# Mutating a minibinder against a Bacteroidales YopX domain protein

The target is a YopX protein domain-containing protein from Bacteroidales.

Target sequence: MRTIKFRGKRIKDGKWIYGNIANYSSNFCSLNINKLVIFENIASFTTDNFGFVVNDCEVADNTVGQFTGLLDRNGKEIYEGDIVQLDYITTSGKHRIGLSFEVKWCTQEGCWVGWDGFVENTLQQTRKMFVVKGNIHDNPELLKGEAE

Starting binder sequence: MSARERVRRMERRYRAKARRLVAAVPDPRDQLRRADHQVMIDAGQLPPRERRVFLRWGRRELRRLERRAAQ

Computed backbone of the complex, before any changes:
Amino acid sequence: MRTIKFRGKRIKDGKWIYGNIANYSSNFCSLNINKLVIFENIASFTTDNFGFVVNDCEVADNTVGQFTGLLDRNGKEIYEGDIVQLDYITTSGKHRIGLSFEVKWCTQEGCWVGWDGFVENTLQQTRKMFVVKGNIHDNPELLKGEAE
Amino acid sequence: MSARERVRRMERRYRAKARRLVAAVPDPRDQLRRADHQVMIDAGQLPPRERRVFLRWGRRELRRLERRAAQ
Repeated sequence: MRTIKFRGKRIKDGKWIYGNIANYSSNFCSLNINKLVIFENIASFTTDNFGFVVNDCEVADNTVGQFTGLLDRNGKEIYEGDIVQLDYITTSGKHRIGLSFEVKWCTQEGCWVGWDGFVENTLQQTRKMFVVKGNIHDNPELLKGEAE
Repeated sequence: MSARERVRRMERRYRAKARRLVAAVPDPRDQLRRADHQVMIDAGQLPPRERRVFLRWGRRELRRLERRAAQ
């Protein structure tokens, strides 16, 4: 079964949180309140604490990324918006570090890809050659080709 | 699908990507660097014997690109 989960930066502290995503909507005193939340654990809560739980789980929507269902070479989970770097061993056993790619959904092909700004590589087929190095939200500089 | 067909399909896929790199990447040195990495990425998707055949072909493609860039 494909694991479905998301990450996002919690608004109250900027920390990454991982779990189930929901849109919380309410009208309060004629104000429309809409919050995007991620619940790390929805084991239980009461009506007394529900509003506090929702506020503590609000994430910035421009940071939300889906788990791709795929792991990198080191077994690290790959999320939408991650930056993966080519890291492979040549036939002679030499370790080589290469270009970095943004993890994106390719709607045309219906799959996750690594995107370098020019070409895409299907993530399912190439993931064992990549190592997660960061993400576009924390580390946008990694995509600018800083290897000299 | 046969081993030969898998290698030929990868050759076609590489050429399509290499053409896009040449058309879009401004710096010829960067074009060659990216094309070289793409050979390795595509080769890594093949079993060892097919990988070796593809790599030999890919190195010829890179030399062809180098010669065109020098003109």

Nothing here was measured: every structure and every effect on binding comes from computer prediction.

## 1. Positions 21 and 25

What happens with isoleucine in place of the binder's Leu21 and asparagine in place of Val25? Leu21, in the first helix, rests on target Phe118 and Val119, and Val25, in the following loop, touches Phe118.

Predicted affinity increases, and this mutant becomes the running best. The new residues touch the same partners as the old, so the contacts leave the gain unexplained.

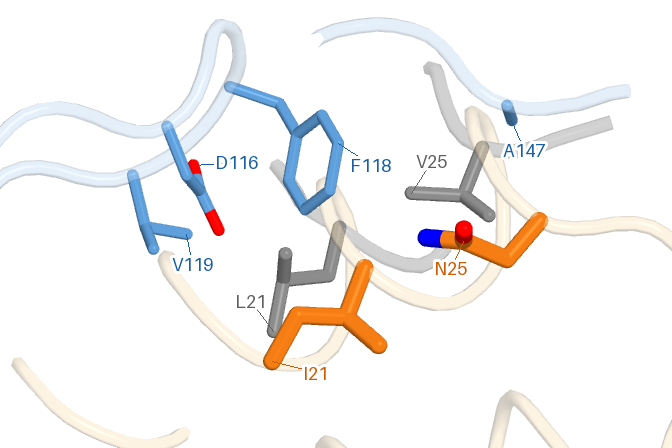
Ile21 and Asn25 near target Phe118 and Val119, with old side chains gray, new ones orange and target residues blue. The close-ups each come from a single predicted structure, whose polar contacts are dashed; the text counts only contacts that most of the models share.

## 2. Positions 24 and 33

How does the binder fare with valine in place of Ala24 and phenylalanine in place of Arg33? Ala24 sits against target Phe118, while Arg33, in the second helix, grazes target Leu99.

The predicted effect is strongly negative. Val24 still meets Phe118 and Phe33 lies against target Gly98 and Leu99, but binder Arg20 loses its salt bridge to target Glu120. Either larger hydrophobic group might be displacing the binder.

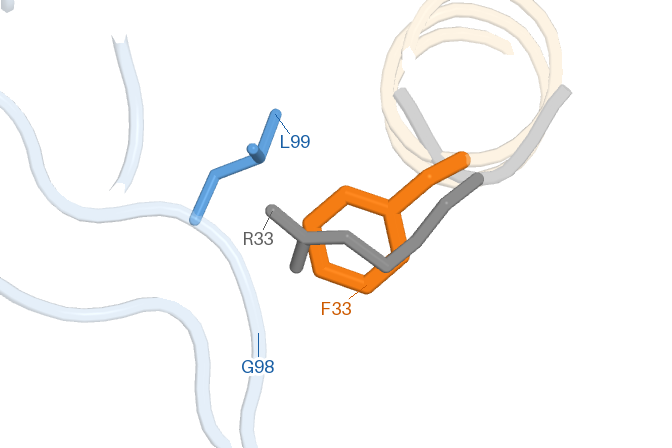
Phenylalanine in place of Arg33, beside target Gly98 and Leu99.

## 3. Position 41

What does alanine in place of Ile41 do? This isoleucine, on the binder's second helix, contacts target Leu86, Phe101 and Asn121.

Predicted affinity decreases sharply, and the mutant cannot be placed reliably on the target. A lone methyl group probably leaves this largely hydrophobic patch unfilled.

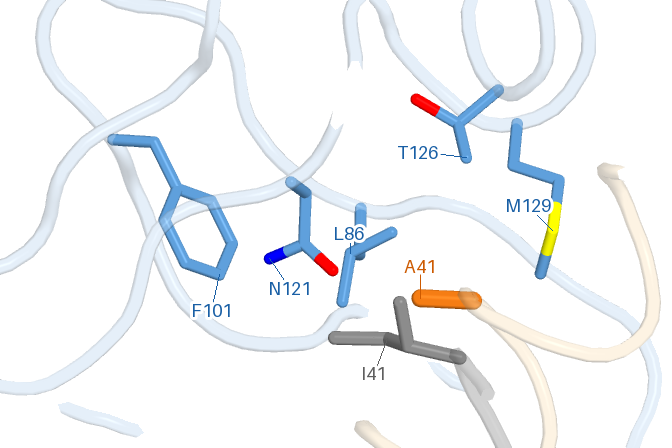
Alanine in place of Ile41, with target Leu86, Phe101 and Asn121.

## 4. Position 20

What follows from asparagine in place of the binder's Arg20? The arginine hydrogen-bonds to the backbone of target Phe118 and forms a salt bridge with target Glu120.

The result is a large predicted loss. Asn20 keeps the backbone bond, but the Glu120 bridge goes, as does the one between binder Asp36 and target Arg96. Arginine's charge and reach seem to supply something that a hydrogen bond alone cannot.

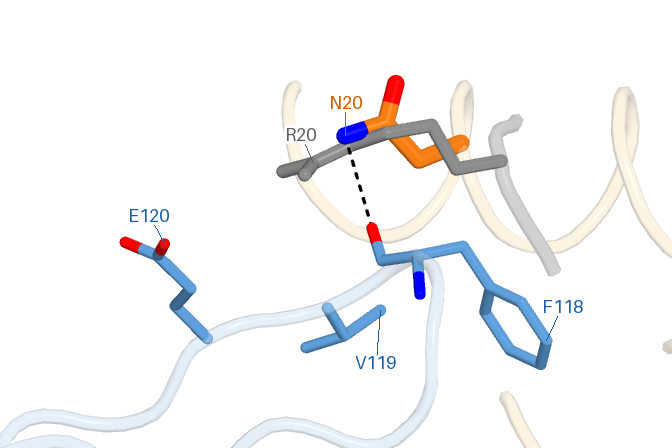
Asparagine in place of Arg20, near target Phe118 and Glu120.

## 5. Position 41

How does tryptophan in place of the binder's Ile41 compare? The isoleucine lies against target Leu86, Phe101 and Asn121.

This mutation is expected to hurt badly, and no dependable bound arrangement emerges. With alanine also faring poorly, the site appears to select for size and shape as well as hydrophobicity.

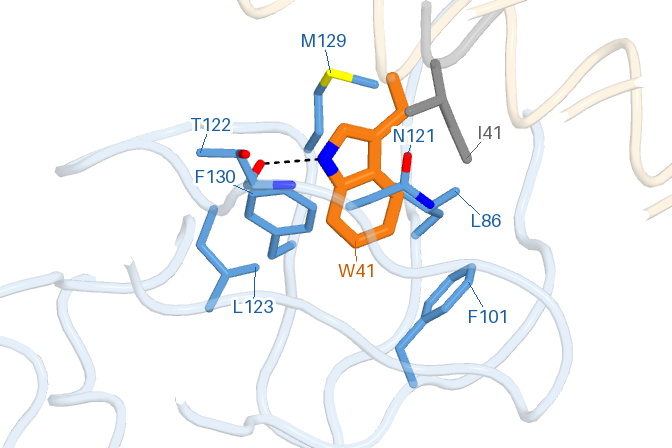
Tryptophan in place of Ile41, among target Leu86, Phe101, Asn121 and Met129.

## 6. Positions 17 and 36

What if the binder has histidine in place of both Lys17 and Asp36? Lys17 touches target Val119 and hydrogen-bonds to target Asn121, while Asp36 pairs with target Arg96.

Predicted affinity decreases steeply, and the binder's position becomes uncertain. Mostly neutral histidine is probably a poor substitute for lysine's reach or aspartate's charge, though the two effects cannot be separated.

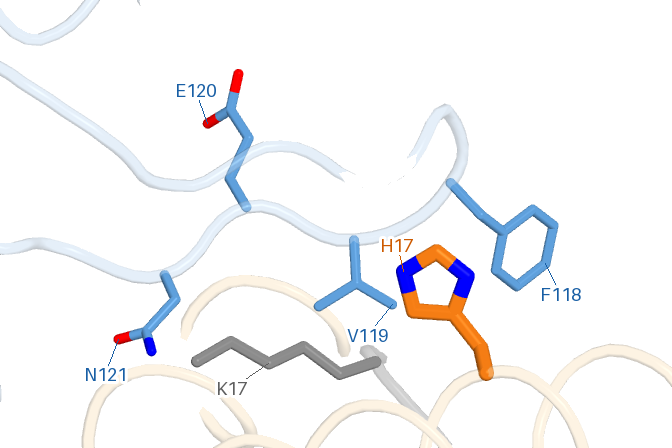
Histidine in place of Lys17, near target Val119 and Asn121.

## 7. Positions 20 and 37

What comes of asparagine in place of Arg20 together with serine in place of His37? Binder Arg20 engages target Phe118 and Glu120. His37 nestles among target Leu86, Tyr88, Gly98 and Leu99, hydrogen-bonding to Tyr88.

The predicted effect is negative. Asn20 only brushes Phe118 and Ser37 scarcely reaches Leu86, Tyr88 and Leu99, although binder Met40 picks up target Thr90. The loss is milder than with Asn20 alone, which these thinner contacts do not explain.

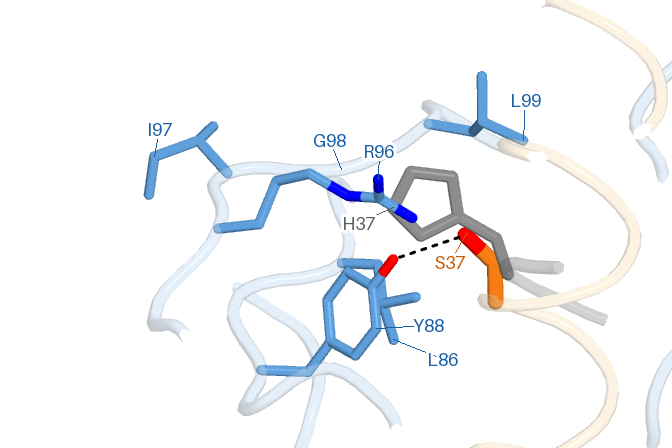
Serine in place of His37, facing target Leu86, Tyr88 and Leu99.

## 8. Position 40

What is the effect of glutamate in place of Met40? The methionine, on the binder's second helix, leans on target Tyr88.

There is a predicted gain, and the running best now carries Ile21, Asn25 and Glu40. The glutamate touches target Tyr88 and Thr90. Binder His37 trades target Gly98 for Arg96, Ile41 trades Phe101 for Met129, and binder Arg51 reaches target Thr91. A negative charge may suit the neighborhood of Arg96, even without a direct salt bridge.

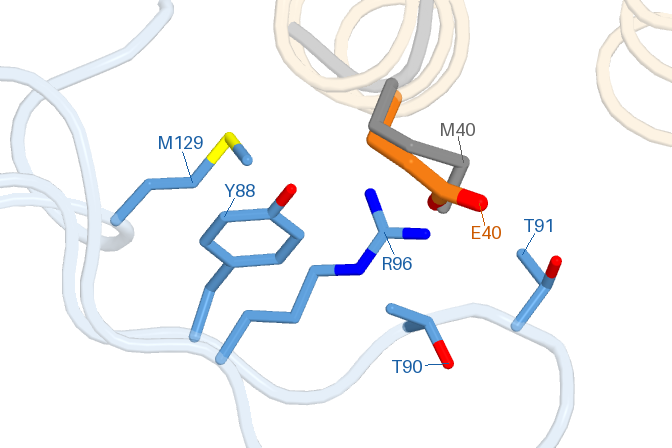
Glutamate in place of Met40, with target Tyr88, Thr90 and Arg96.

## 9. Positions 33 and 37

How does the binder respond to leucine in place of Arg33 and asparagine in place of His37? Arg33 skims target Leu99, Glu146, Ala147 and Glu148. His37 contacts target Leu86, Tyr88, Arg96 and Leu99, with a hydrogen bond to Tyr88.

Together they are expected to hurt. Both new residues settle on Leu99, with Asn37 bonding to its backbone, and binder Glu40 gains a hydrogen bond to Tyr88 but leaves target Thr90. Losing the histidine ring's broad coverage is a plausible cause, though Leu33 may contribute.

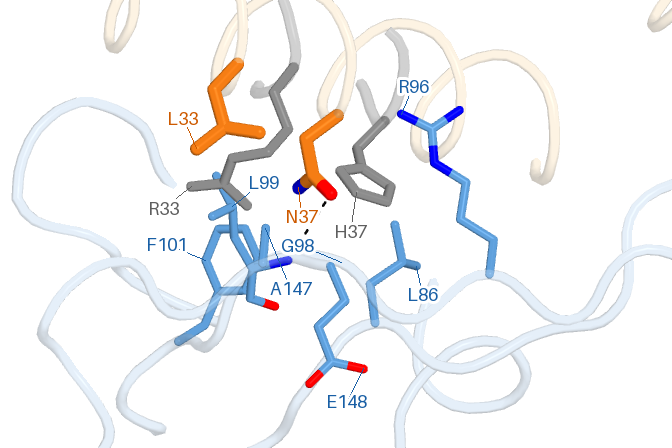
Leu33 and Asn37 beside target Leu86, Arg96 and Leu99.

## 10. Position 36

What does proline in place of the binder's Asp36 bring? The aspartate forms a salt bridge with target Arg96.

It brings a large predicted loss. Pro36 makes only glancing contact with target Tyr88 and Arg96, and binder Gln45 comes away from target Gln125 and Thr126. Proline removes the charge and lacks the backbone NH used in helical hydrogen bonding, so it may also distort the second helix.

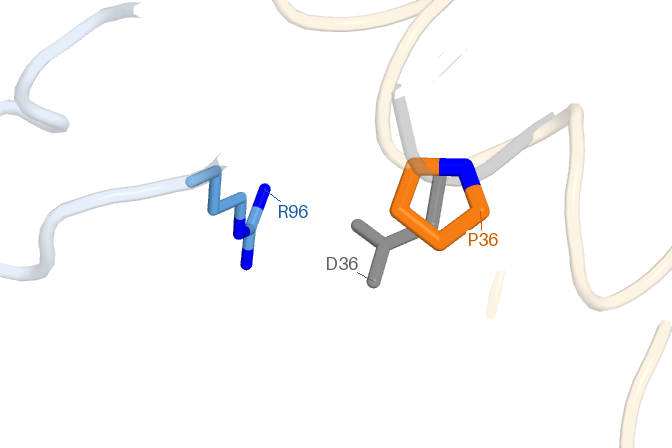
Proline in place of Asp36, opposite target Arg96.

## 11. Positions 40 and 45

What happens with proline in place of Glu40 and lysine in place of Gln45? Binder Glu40 touches target Tyr88 and Thr90, and Gln45 rests on target Gln125 and Thr126.

Predicted affinity decreases. Pro40 retains only Tyr88, while Lys45 keeps Gln125 and hydrogen-bonds to target Asn121. Binder His37 loses both Tyr88 and Arg96. A proline one helical turn from that histidine could unsettle it, but the lysine's share is unknown.

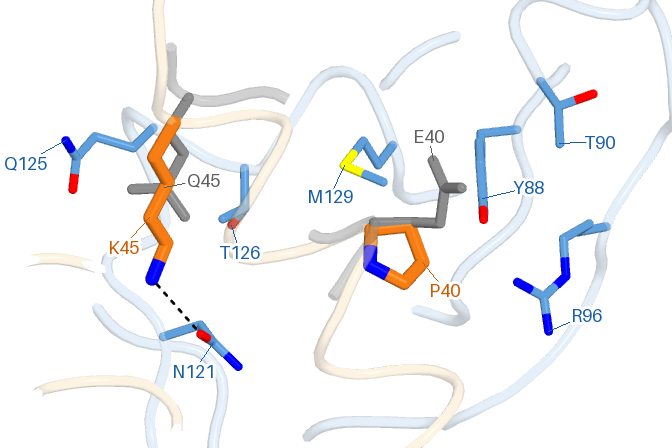
Pro40 and Lys45 with target Tyr88, Thr90, Asn121 and Gln125.

## 12. Positions 34 and 38

How do tyrosine in place of Arg34 and methionine in place of Gln38 perform? Binder Arg34 lies against target Leu99 and Phe118 and pairs with Asp116, while Gln38 hydrogen-bonds to target Asn121.

The predicted effect is heavily negative. Tyr34 keeps the hydrophobic contacts and Met38 finds target Val119, but both polar links vanish. Binder Arg20 also parts from target Glu120, and Asn25 from Phe118. Nonpolar packing apparently cannot make up for these partnerships.

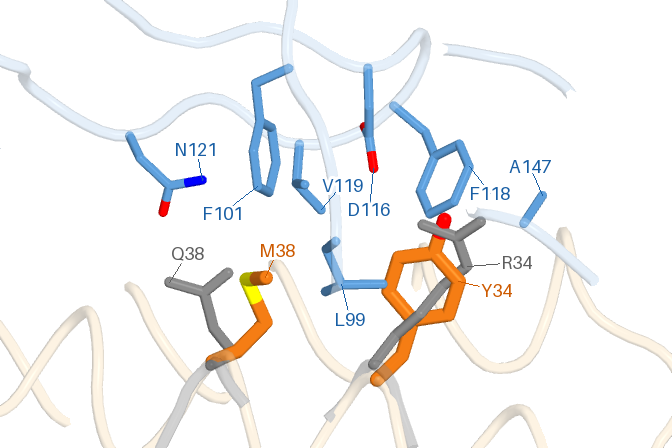
Tyr34 and Met38 near target Leu99, Asp116, Phe118 and Asn121.

## 13. Position 37

What about tryptophan in place of the binder's His37? The histidine touches target Leu86, Tyr88, Arg96 and Leu99 and hydrogen-bonds to Tyr88.

The mutant shows a predicted loss. Trp37 covers the same residues plus target Ile97 and Gly98, yet the hydrogen bond disappears and binder Glu40 loses Tyr88. Since the mutants with serine or asparagine also fall behind, a compact ring able to bond with Tyr88 seems the best match.

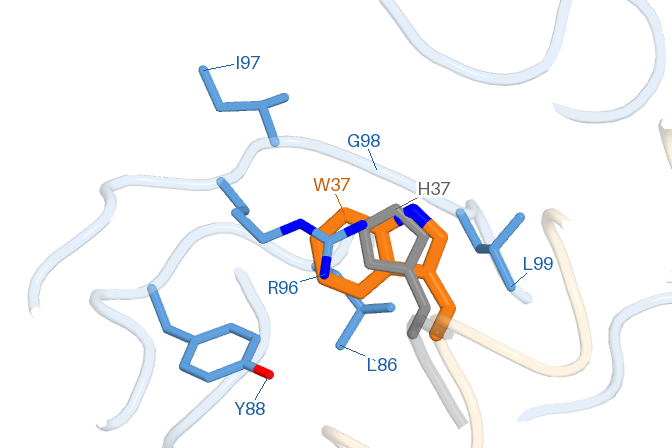
Tryptophan in place of His37, among target Leu86, Tyr88, Arg96 and Leu99.

## 14. Positions 40 and 41

What results from arginine in place of Glu40 and alanine in place of Ile41? In the running best, Glu40 meets target Tyr88 and Thr90, and Ile41 meets target Leu86 and Met129.

Predicted affinity decreases greatly, with no trustworthy placement of the binder. Ala41 did the same by itself earlier, so this says little about arginine.

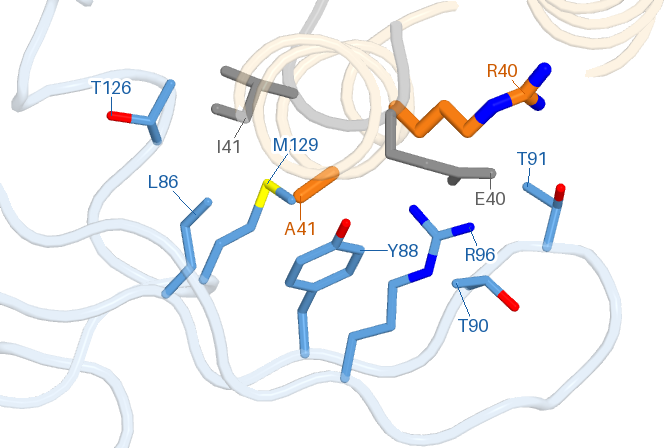
Arg40 and Ala41 laid onto the earlier design's pose, near target Leu86, Tyr88, Thr90 and Met129.

## 15. Position 40

What does aspartate in place of the binder's Glu40 do? The glutamate lies against target Tyr88 and Thr90.

Predicted affinity is essentially unchanged, and the running best keeps Glu40. Asp40 gives up Thr90 but hydrogen-bonds to Tyr88 and forms a salt bridge with target Arg96. The two acids perform alike through different contacts, suggesting that their shared charge is what counts.

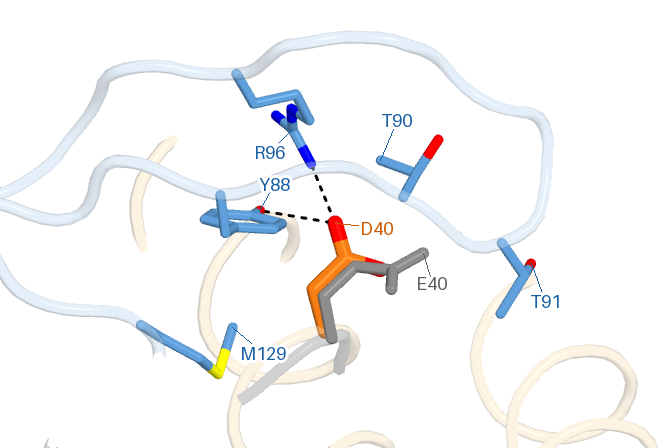
Aspartate in place of Glu40, with target Tyr88, Thr90 and Arg96.

## 16. Position 40

How does lysine in place of the binder's Glu40 fare? The glutamate's partners are target Tyr88 and Thr90.

The mutation is expected to hurt. Lys40 touches only Tyr88, binder His37 loses its hold on that tyrosine, and binder Asp36 no longer pairs with target Arg96. A positive charge near Arg96 probably disturbs this cluster, in keeping with the preference for acids.

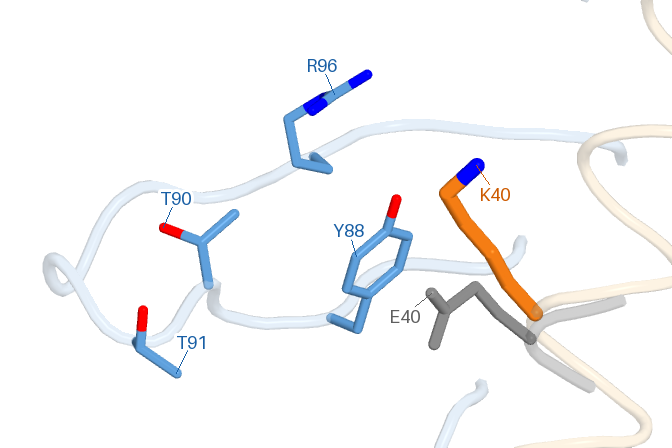
Lysine in place of Glu40, near target Tyr88 and Arg96.

## 17. Position 21

What happens with the original leucine in place of the binder's Ile21? The isoleucine rests on target Phe118 and Val119.

The predicted effect is about neutral, and Ile21 stays. Leu21 touches only Phe118, yet seems to serve equally well. This hints that Asn25 supplied the first mutant's gain, although the comparison now includes Glu40.

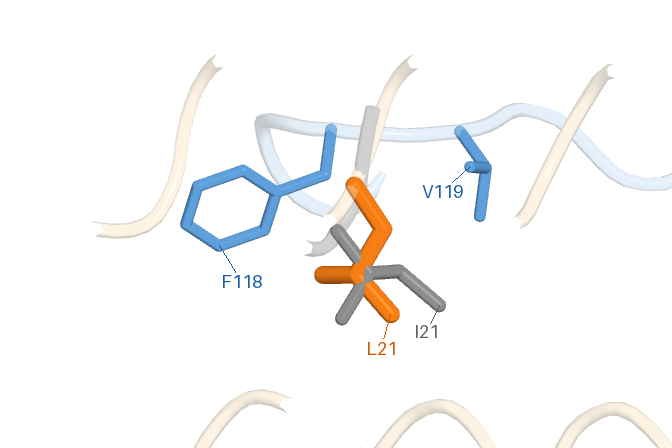
Leucine in place of Ile21, beside target Phe118 and Val119.

## 18. Position 34

What follows from leucine in place of the binder's Arg34? The arginine contacts target Leu99 and Phe118 and forms a salt bridge with Asp116.

A large predicted loss follows. Leu34 touches target Leu99 and Trp115, without the bridge. Binder Lys17 and Ile21 slip off target Val119, and Asn25 off Phe118. As the Tyr34 mutant also suggests, the link to Asp116 may help hold both helices in position.

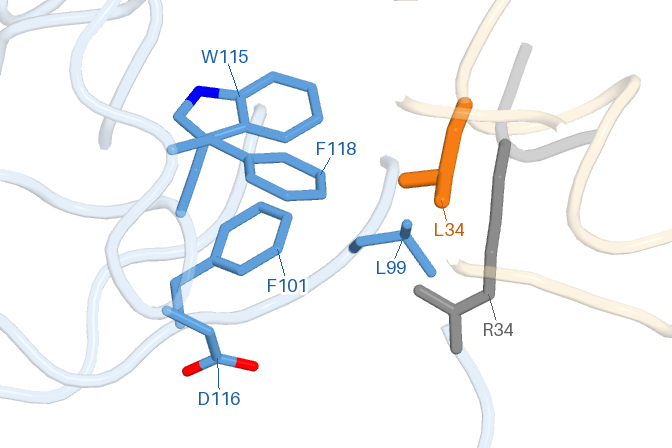
Leucine in place of Arg34, with target Leu99, Trp115, Asp116 and Phe118.

## 19. Position 41

How does phenylalanine in place of the binder's Ile41 compare? The isoleucine sits against target Leu86 and Met129.

The predicted effect is strongly negative. Phe41 keeps both partners and adds target Phe101, Asn121, Thr126 and Phe130, while binder Arg51 loses target Thr91. Like tryptophan, the ring may be too bulky to seat well, however many residues it touches.

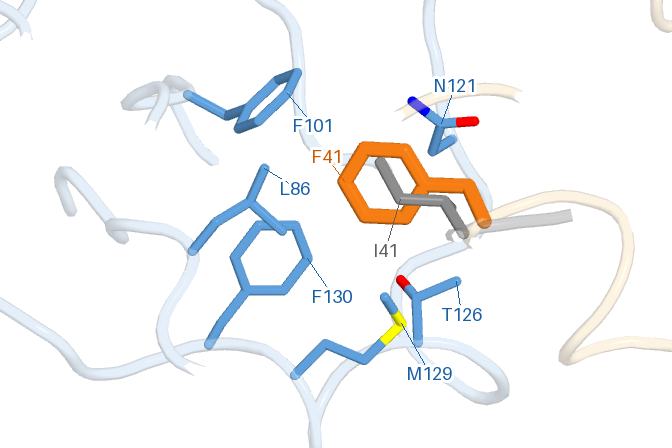
Phenylalanine in place of Ile41, among target Leu86, Phe101, Met129 and Phe130.

## What this target wants from a binder

The best design overall is the eighth mutant, with isoleucine in place of Leu21, asparagine in place of Val25 and glutamate in place of Met40. Its predicted affinity is far above that of the starting binder, and its interface is modelled with confidence.

Final binder sequence: MSARERVRRMERRYRAKARRIVAANPDPRDQLRRADHQVEIDAGQLPPRERRVFLRWGRRELRRLERRAAQ

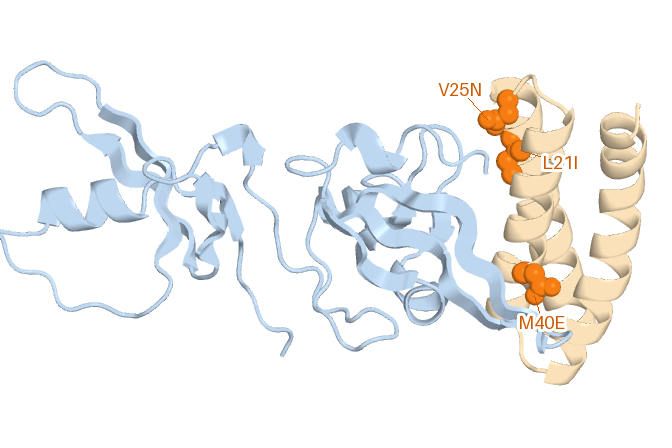
The final complex, with the target pale blue, the binder pale orange and side chains that differ from the start as orange spheres.

On the binder's second helix, the predictions favor a medium-sized, branched hydrophobic residue at 41, with isoleucine against target Leu86 and Met129. They favor histidine at 37, bonded to target Tyr88, and acids at 36 and 40 near target Arg96. Arg34 appears important both for its packing and for pairing with target Asp116.

On the first helix and adjoining loop, they favor Arg20 opposite target Glu120, either isoleucine or leucine at 21, and probably Asn25 against target Phe118. Binder Lys17, Ala24, Gln38 and Gln45 were changed only in pairs, so the case for keeping them is weaker. Arg51 and Leu55, on the third helix, touch target Thr91 but are untested.

The predictions argue against shrinking position 41 or making it aromatic, putting lysine at 40, introducing proline into the second helix, and giving up the salt bridges at 20, 34 and 36. Extra contacts alone are a poor guide, since tryptophan at 37 and phenylalanine at 41 both touch more of the target while lowering predicted affinity.